Scientist: A glutamate on a helix of the bacterial acetyltransferase YpeA stands out among the alanines around it. How does a nanobody fit against that surface?

The target is: MKIRPFQPADEAGVIALWQACGLTRPWNDPHRDIQRKLGEQPELFLVATGADGALLGSAMVGFDGHRGWVYYLAVSPDHRRMAIGRALMHEAERLLTERGCPKINLLVRSSNAEVVAFYRRLGYTQDDVISLGRRLIHDT

The starting nanobody is: QLQLVESGGGLVQAGGSLRLSCTASGSIAVMGWFRQGPGKEREFVAYIFPESGTIYYADSVKGRFTISRDNAKNTLYLQMNSLKSEDTAVYYCAAISPRRIGHMVWGKGTRVTVSS

Predicted structure:
Amino acid sequence: MKIRPFQPADEAGVIALWQACGLTRPWNDPHRDIQRKLGEQPELFLVATGADGALLGSAMVGFDGHRGWVYYLAVSPDHRRMAIGRALMHEAERLLTERGCPKINLLVRSSNAEVVAFYRRLGYTQDDVISLGRRLIHDT
Amino acid sequence: QLQLVESGGGLVQAGGSLRLSCTASGSIAVMGWFRQGPGKEREFVAYIFPESGTIYYADSVKGRFTISRDNAKNTLYLQMNSLKSEDTAVYYCAAISPRRIGHMVWGKGTRVTVSS
Repeated sequence: MKIRPFQPADEAGVIALWQACGLTRPWNDPHRDIQRKLGEQPELFLVATGADGALLGSAMVGFDGHRGWVYYLAVSPDHRRMAIGRALMHEAERLLTERGCPKINLLVRSSNAEVVAFYRRLGYTQDDVISLGRRLIHDT
Repeated sequence: QLQLVESGGGLVQAGGSLRLSCTASGSIAVMGWFRQGPGKEREFVAYIFPESGTIYYADSVKGRFTISRDNAKNTLYLQMNSLKSEDTAVYYCAAISPRRIGHMVWGKGTRVTVSS
């Protein structure tokens, strides 16, 4: 298994993976999300590939100068799912630590207990905060 | 197992048109066209998600190339209009089966040469 930066040729496979993992919604355009990320720290947009070049997972990582963030953590549904997810998060932690980032934040939909359990197994804990958002640009 | 058979490449003058085709032997989660020009890395050209009908184009071909599908024949077409010398490349059909997400299958490629 190799973890490397996303390349434009990966896009169709990455979007297919995100759809299979339930990470896309009709009101969000994953292509626009990728295009925006390619303009902001594209070296932190990660893919995991197998020995045969198969796409096993993704993680969209960012450092905003205060905190690290992980979005679009997607792992292929196979028997290595925990190991692939752990490897992606470990690499995200390494890259962010290298940049002096003291803490990683992430958001999980409250209805997605399986993903919450995954992060808890990796040692992530829920912060005592409320997440608030406002949409600025409509993709659809 | 998923197999792809493509055709339609050739020599064409700048400003001209070509139509590529690719026939798939199984069900498709995503299918599209990629190209690799001389001394360049492989890049996507256009792809379609058949279930939703959603289509994406690379910026370099938007407005000039059109992807379309014949579901009865499980065939994808790439209509290439207003061709430029920088469109010269080997064009590859590629697809992912919904049964093996993460495993892209590639065609052998077909050469398109655009002369000035």

Colleague: That glutamate, E11, hydrogen-bonds to the binder's Y47, while the binder's G102 pairs backbones with target L55. All structures and binding effects here come from a prediction model, with no laboratory measurement behind them.

Scientist: Take Y47T with F49Y. Binder Y47 also rests on target A12, and F49 covers target I15, A16 and Q19. Is this design predicted to bind worse?

Colleague: Yes, far worse, with no reliable binding pose. Threonine may be too short, or the added hydroxyl may suit a largely nonpolar patch poorly.

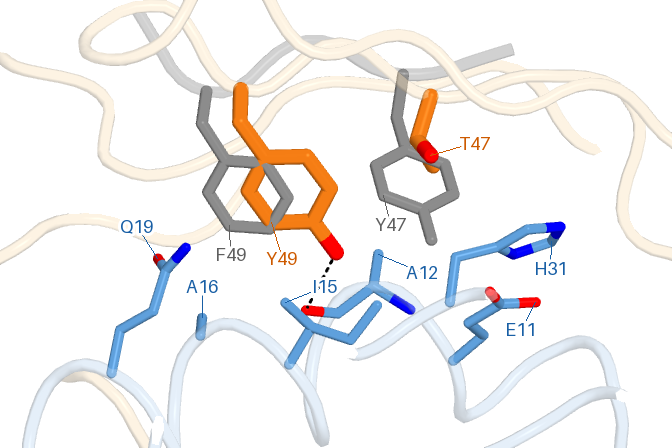
Y47T and F49Y, with old side chains gray, new ones orange, and target E11, A12, I15, A16 and Q19 blue. Only one of the repeated predictions is pictured each time, with dashes for its possible hydrogen bonds; the description keeps to bonds found in a majority of the models.

Scientist: What's F49Y with Y56F likely to do? Binder F49 sits on that same patch, and Y56 hydrogen-bonds to target D29 and leans on H31.

Colleague: Likely diminish binding greatly. The nanobody has no clear placement. F49Y is a suspect again, but removing the hydroxyl that reaches D29 could also matter.

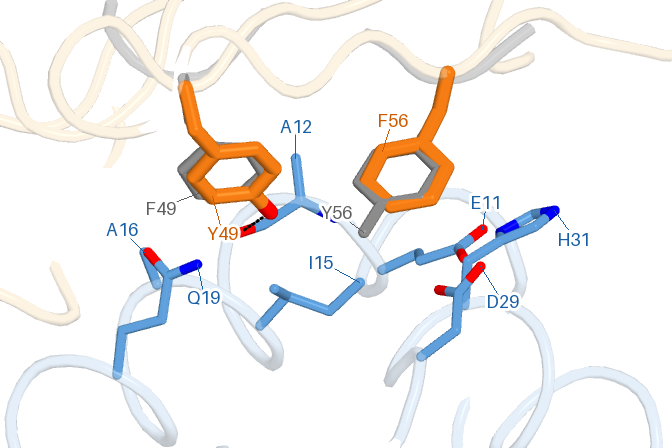
F49Y and Y56F beside target I15, A16, Q19, D29 and H31.

Scientist: Tell me whether Y47Q with I101R gains or loses affinity. Binder Y47 holds target E11, and I101 lies against target L17 and A20.

Colleague: It loses a great deal of predicted affinity, and no convincing complex forms. Giving up a ring and putting charge on a hydrophobic patch could both contribute.

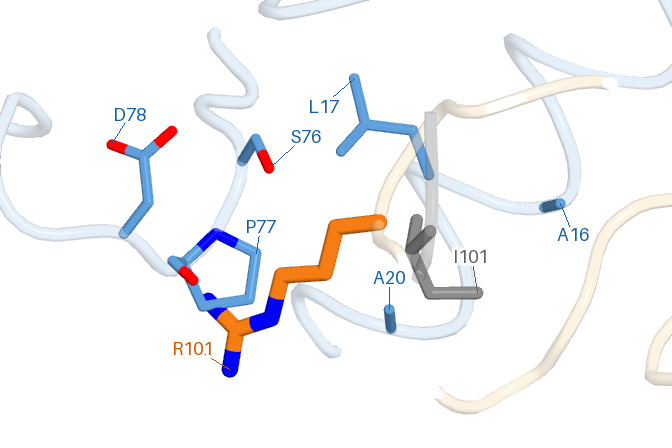
I101R laid onto the earlier design's pose, near target L17, A20 and D78.

Scientist: Y47F removes the hydroxyl bonded to target E11, and G102S adds a side chain where only backbone meets target L55. Together, a stronger binder or a weaker one?

Colleague: A stronger one, as modelled, and it becomes the working design. F47 rests on target A12 without the E11 bond. S102 keeps the backbone pairing and adds hydrogen bonds to the target's L55 backbone, S76, D78 and H79. That network probably explains the gain, though neither change is isolated.

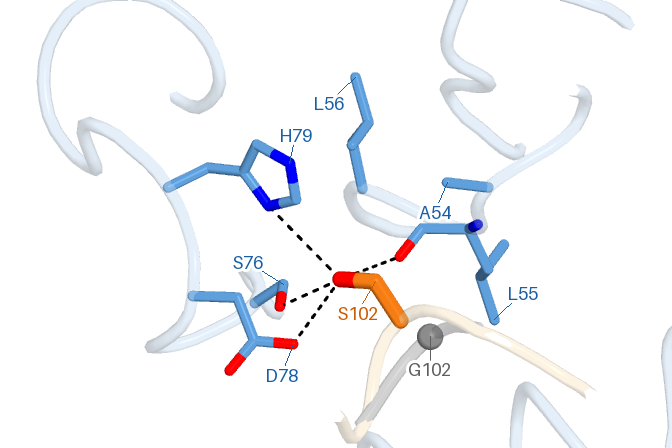
G102S among target L55, S76, D78 and H79.

Scientist: Is F47N with S102V expected to bind worse? It replaces the ring on target A12 and the serine in that network.

Colleague: Yes, much worse, with the pose uncertain. Valine has no hydroxyl to offer, and asparagine probably covers the helix poorly.

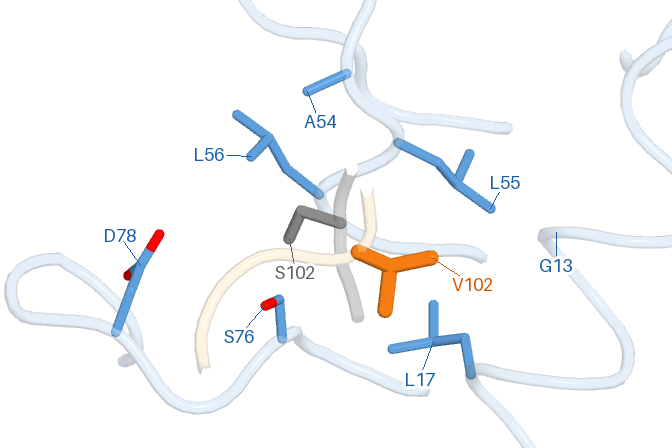
S102V near target L17, L55, S76 and D78.

Scientist: What's S102K with H103F likely to do? Beside the bonded serine, binder H103 contacts target A54.

Colleague: Likely weaken binding sharply. No dependable pose emerges. Lysine may be too long for the serine's niche, and phenylalanine's share is unclear.

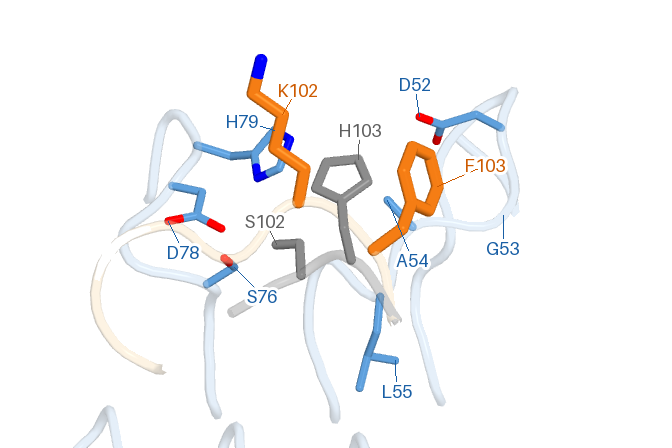
S102K and H103F laid onto the earlier design's pose, with target A54, L55, S76, D78 and H79.

Scientist: Does R99G with S102G gain or lose affinity? Binder R99 only grazes target D78, to which S102 hydrogen-bonds.

Colleague: It loses heavily in the prediction, leaving no settled placement. The serine's hydroxyl is gone, and two glycines may make the binder's loop too flexible.

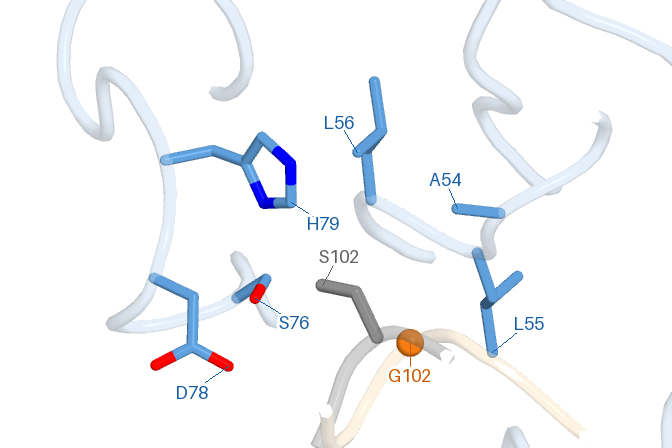
S102G beside target L55, S76, D78 and H79.

Scientist: Consider E51A with M104P. Binder E51 has no lasting target contact, and M104 just brushes target A12 and G13. Stronger or weaker than the working design?

Colleague: Far weaker, by prediction, with no trustworthy pose. Such light contacts don't explain it. Proline might distort the loop carrying S102.

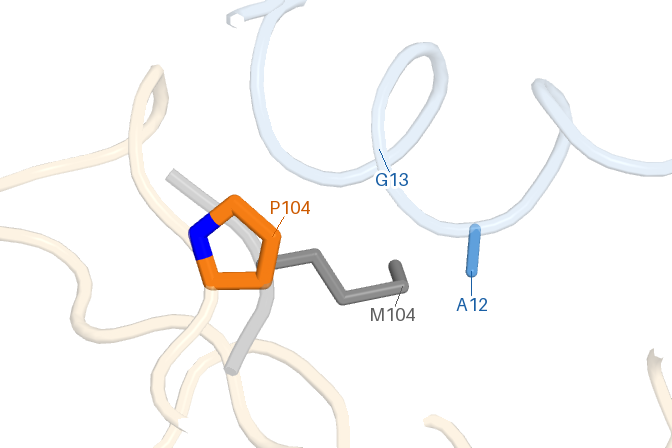
M104P next to target A12 and G13.

Scientist: Is F47M with S102I going to bind worse? The ring meets target A12, and the serine links target L55 to the S76 loop.

Colleague: Yes, the computed binding is far worse, and the pose is unresolved. Isoleucine puts nonpolar bulk among polar partners, and methionine may be a poor substitute for a flat ring.

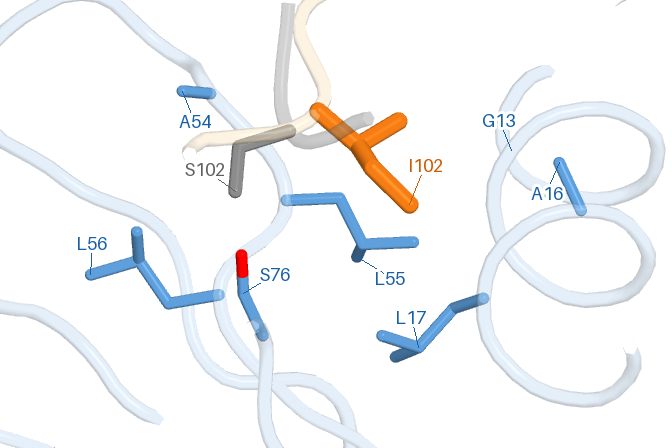
S102I near target L17, A54, L55 and S76.

Scientist: What's F47I with S102Q likely to do, replacing the residues behind those same contacts?

Colleague: Likely diminish binding severely, again without a credible complex. Glutamine can hydrogen-bond, so size may matter as well as polarity at 102, but losing the ring could be responsible too.

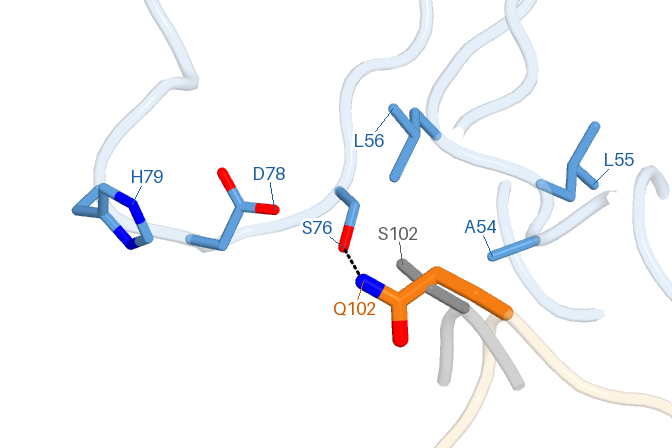
S102Q among target L55, S76, D78 and H79.

Scientist: Tell me whether Y56N alone gains or loses affinity. In the working design, Y56 rests against target H31.

Colleague: It loses predicted affinity. N56 still touches H31, but binder S102 drops a hydrogen bond to target D78. The larger ring may help seat the whole nanobody.

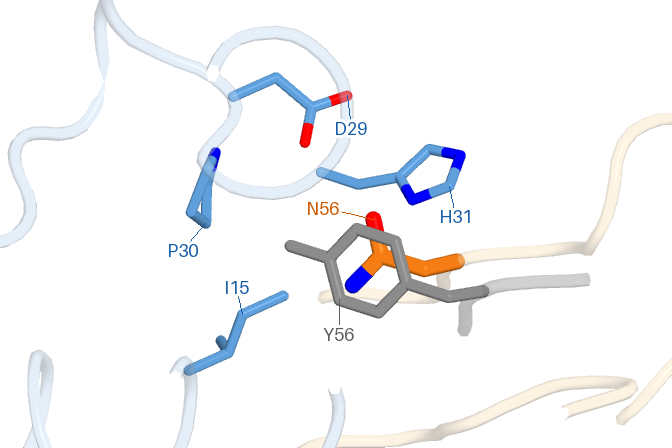
Y56N beside target I15, D29, P30 and H31.

Scientist: Which describes S102V with H103Y, stronger or weaker? They replace the networked serine and the histidine on target A54.

Colleague: Much weaker in the model, which cannot place it reliably. Valine's missing hydroxyl is again a plausible cause, although tyrosine may also crowd the target's strand.

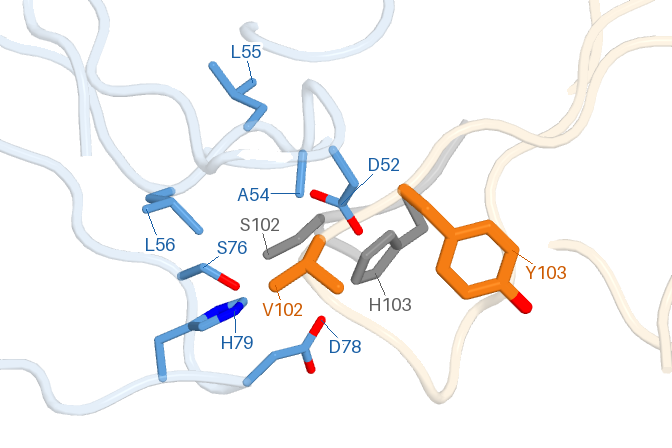
S102V and H103Y laid onto the earlier design's pose, with target A54, L55, S76, D78 and H79.

Scientist: Is I101E expected to bind worse? Binder I101 covers target L17 and A20, and its backbone bonds to D78.

Colleague: Yes, far worse, and this change alone leaves the pose in doubt. Glutamate probably sacrifices hydrophobic packing while bringing negative charge near D78.

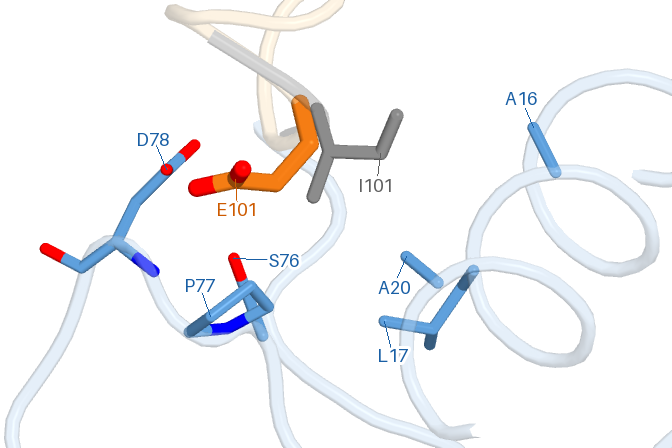
I101E laid onto the earlier design's pose, near target L17, A20 and D78.

Scientist: What's A29V likely to do? Binder A29 makes no consistent contact with the target.

Colleague: Likely enhance binding, so it joins the working design. V29 just reaches target A16. A little more nonpolar bulk may fill out the interface edge, though so faint a contact hardly explains the gain.

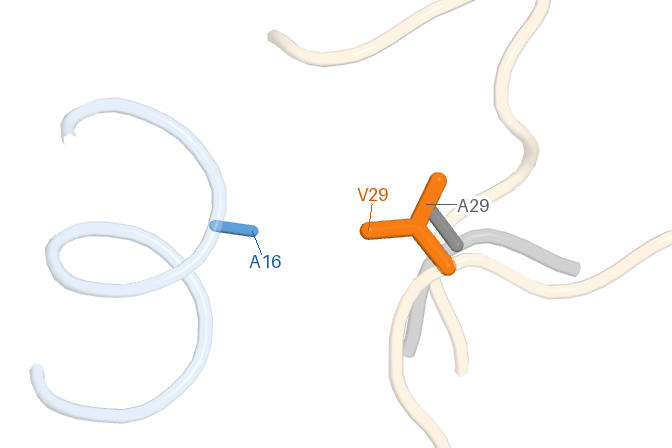
A29V next to target A16.

Scientist: Does F47H with F49S gain or lose affinity? Binder F47 now lies over target E11, A12 and I15, and F49 over I15, A16 and Q19.

Colleague: It is predicted to lose a lot, with no clear binding arrangement. Swapping both phenyl rings for smaller, polar groups probably strips away much of the packing on the helix.

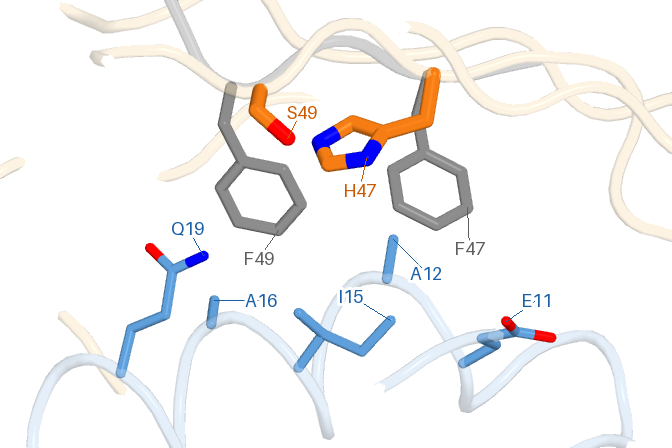
F47H and F49S laid onto the earlier design's pose, with target E11, A12, I15, A16 and Q19.

Scientist: Take F47Y with T54K. Binder F47 has those same helix contacts, while T54 has no regular target partner. A stronger binder or a weaker one?

Colleague: Stronger, as computed, and both changes enter the working design. Y47 regains the hydrogen bond to target E11 and packs against E11 and A12, while K54 finds no steady partner. Binder F44 shifts from target E11 to P8, and V29 and I101 settle against target A16 and L17, respectively. The restored bond is the likelier cause, but lysine's charge could help near an acidic surface.

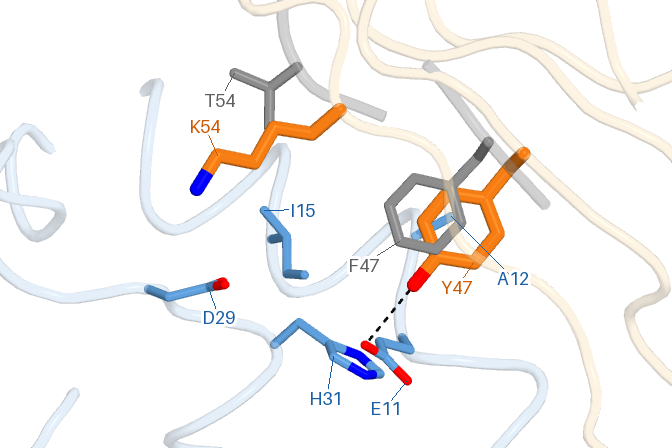
F47Y and T54K with target E11, A12, I15, D29 and H31.

Scientist: Is V29P with K54E going to bind worse? Binder V29 sits on target A16, and K54 has no stable contact.

Colleague: Yes, far worse in the prediction, with no reliable pose. Proline may bend the binder's loop, and glutamate may be repelled by the target's acidic residues.

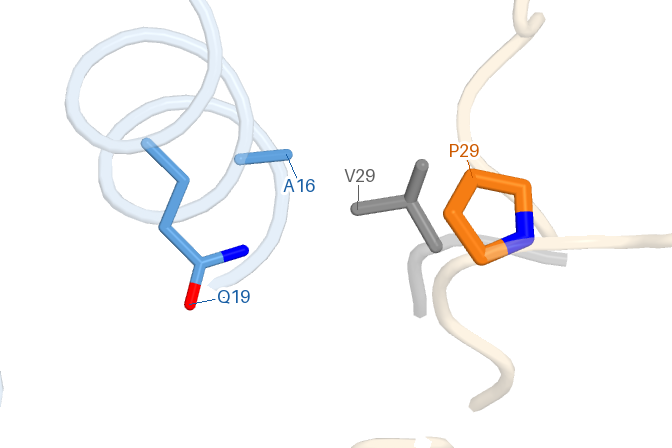
V29P laid onto the earlier design's pose, near target A16 and Q19.

Scientist: Which design ranks best overall?

Colleague: The one carrying A29V, T54K and G102S, with tyrosine back at 47. It is predicted to bind far better than the start, through a confidently modelled interface.

Its sequence is: QLQLVESGGGLVQAGGSLRLSCTASGSIVVMGWFRQGPGKEREFVAYIFPESGKIYYADSVKGRFTISRDNAKNTLYLQMNSLKSEDTAVYYCAAISPRRISHMVWGKGTRVTVSS

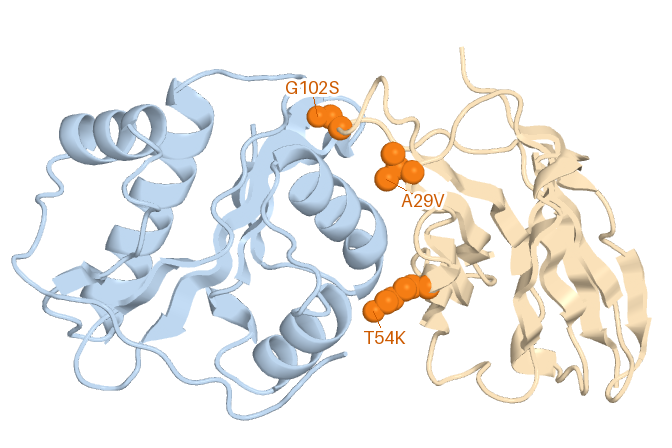
The whole final complex, target pale blue and binder pale orange, with the side chains from A29V, T54K and G102S as orange spheres.

Scientist: So what does this target want from a binder?

Colleague: The predictions favor aromatic and nonpolar cover along its helix: binder F44 on P8, F34 on A9, V29 on A16, and F49 across I15, A16 and Q19. Position 47 accepts phenylalanine or tyrosine, with tyrosine adding the bond to target E11. At 56, tyrosine does better than asparagine beside target D29 and H31. In the binder's long loop, they favor hydrophobic I101 against target L17 and A20, followed by a small serine at 102 that ties target L55 to S76, D78 and H79.

They disfavor charge at 101, most clearly glutamate. Larger side chains at 102, smaller or nonaromatic ones at 47 and 49, tyrosine at 49, and prolines at 29 or 104 also look worth avoiding, though each of those appears only alongside another change.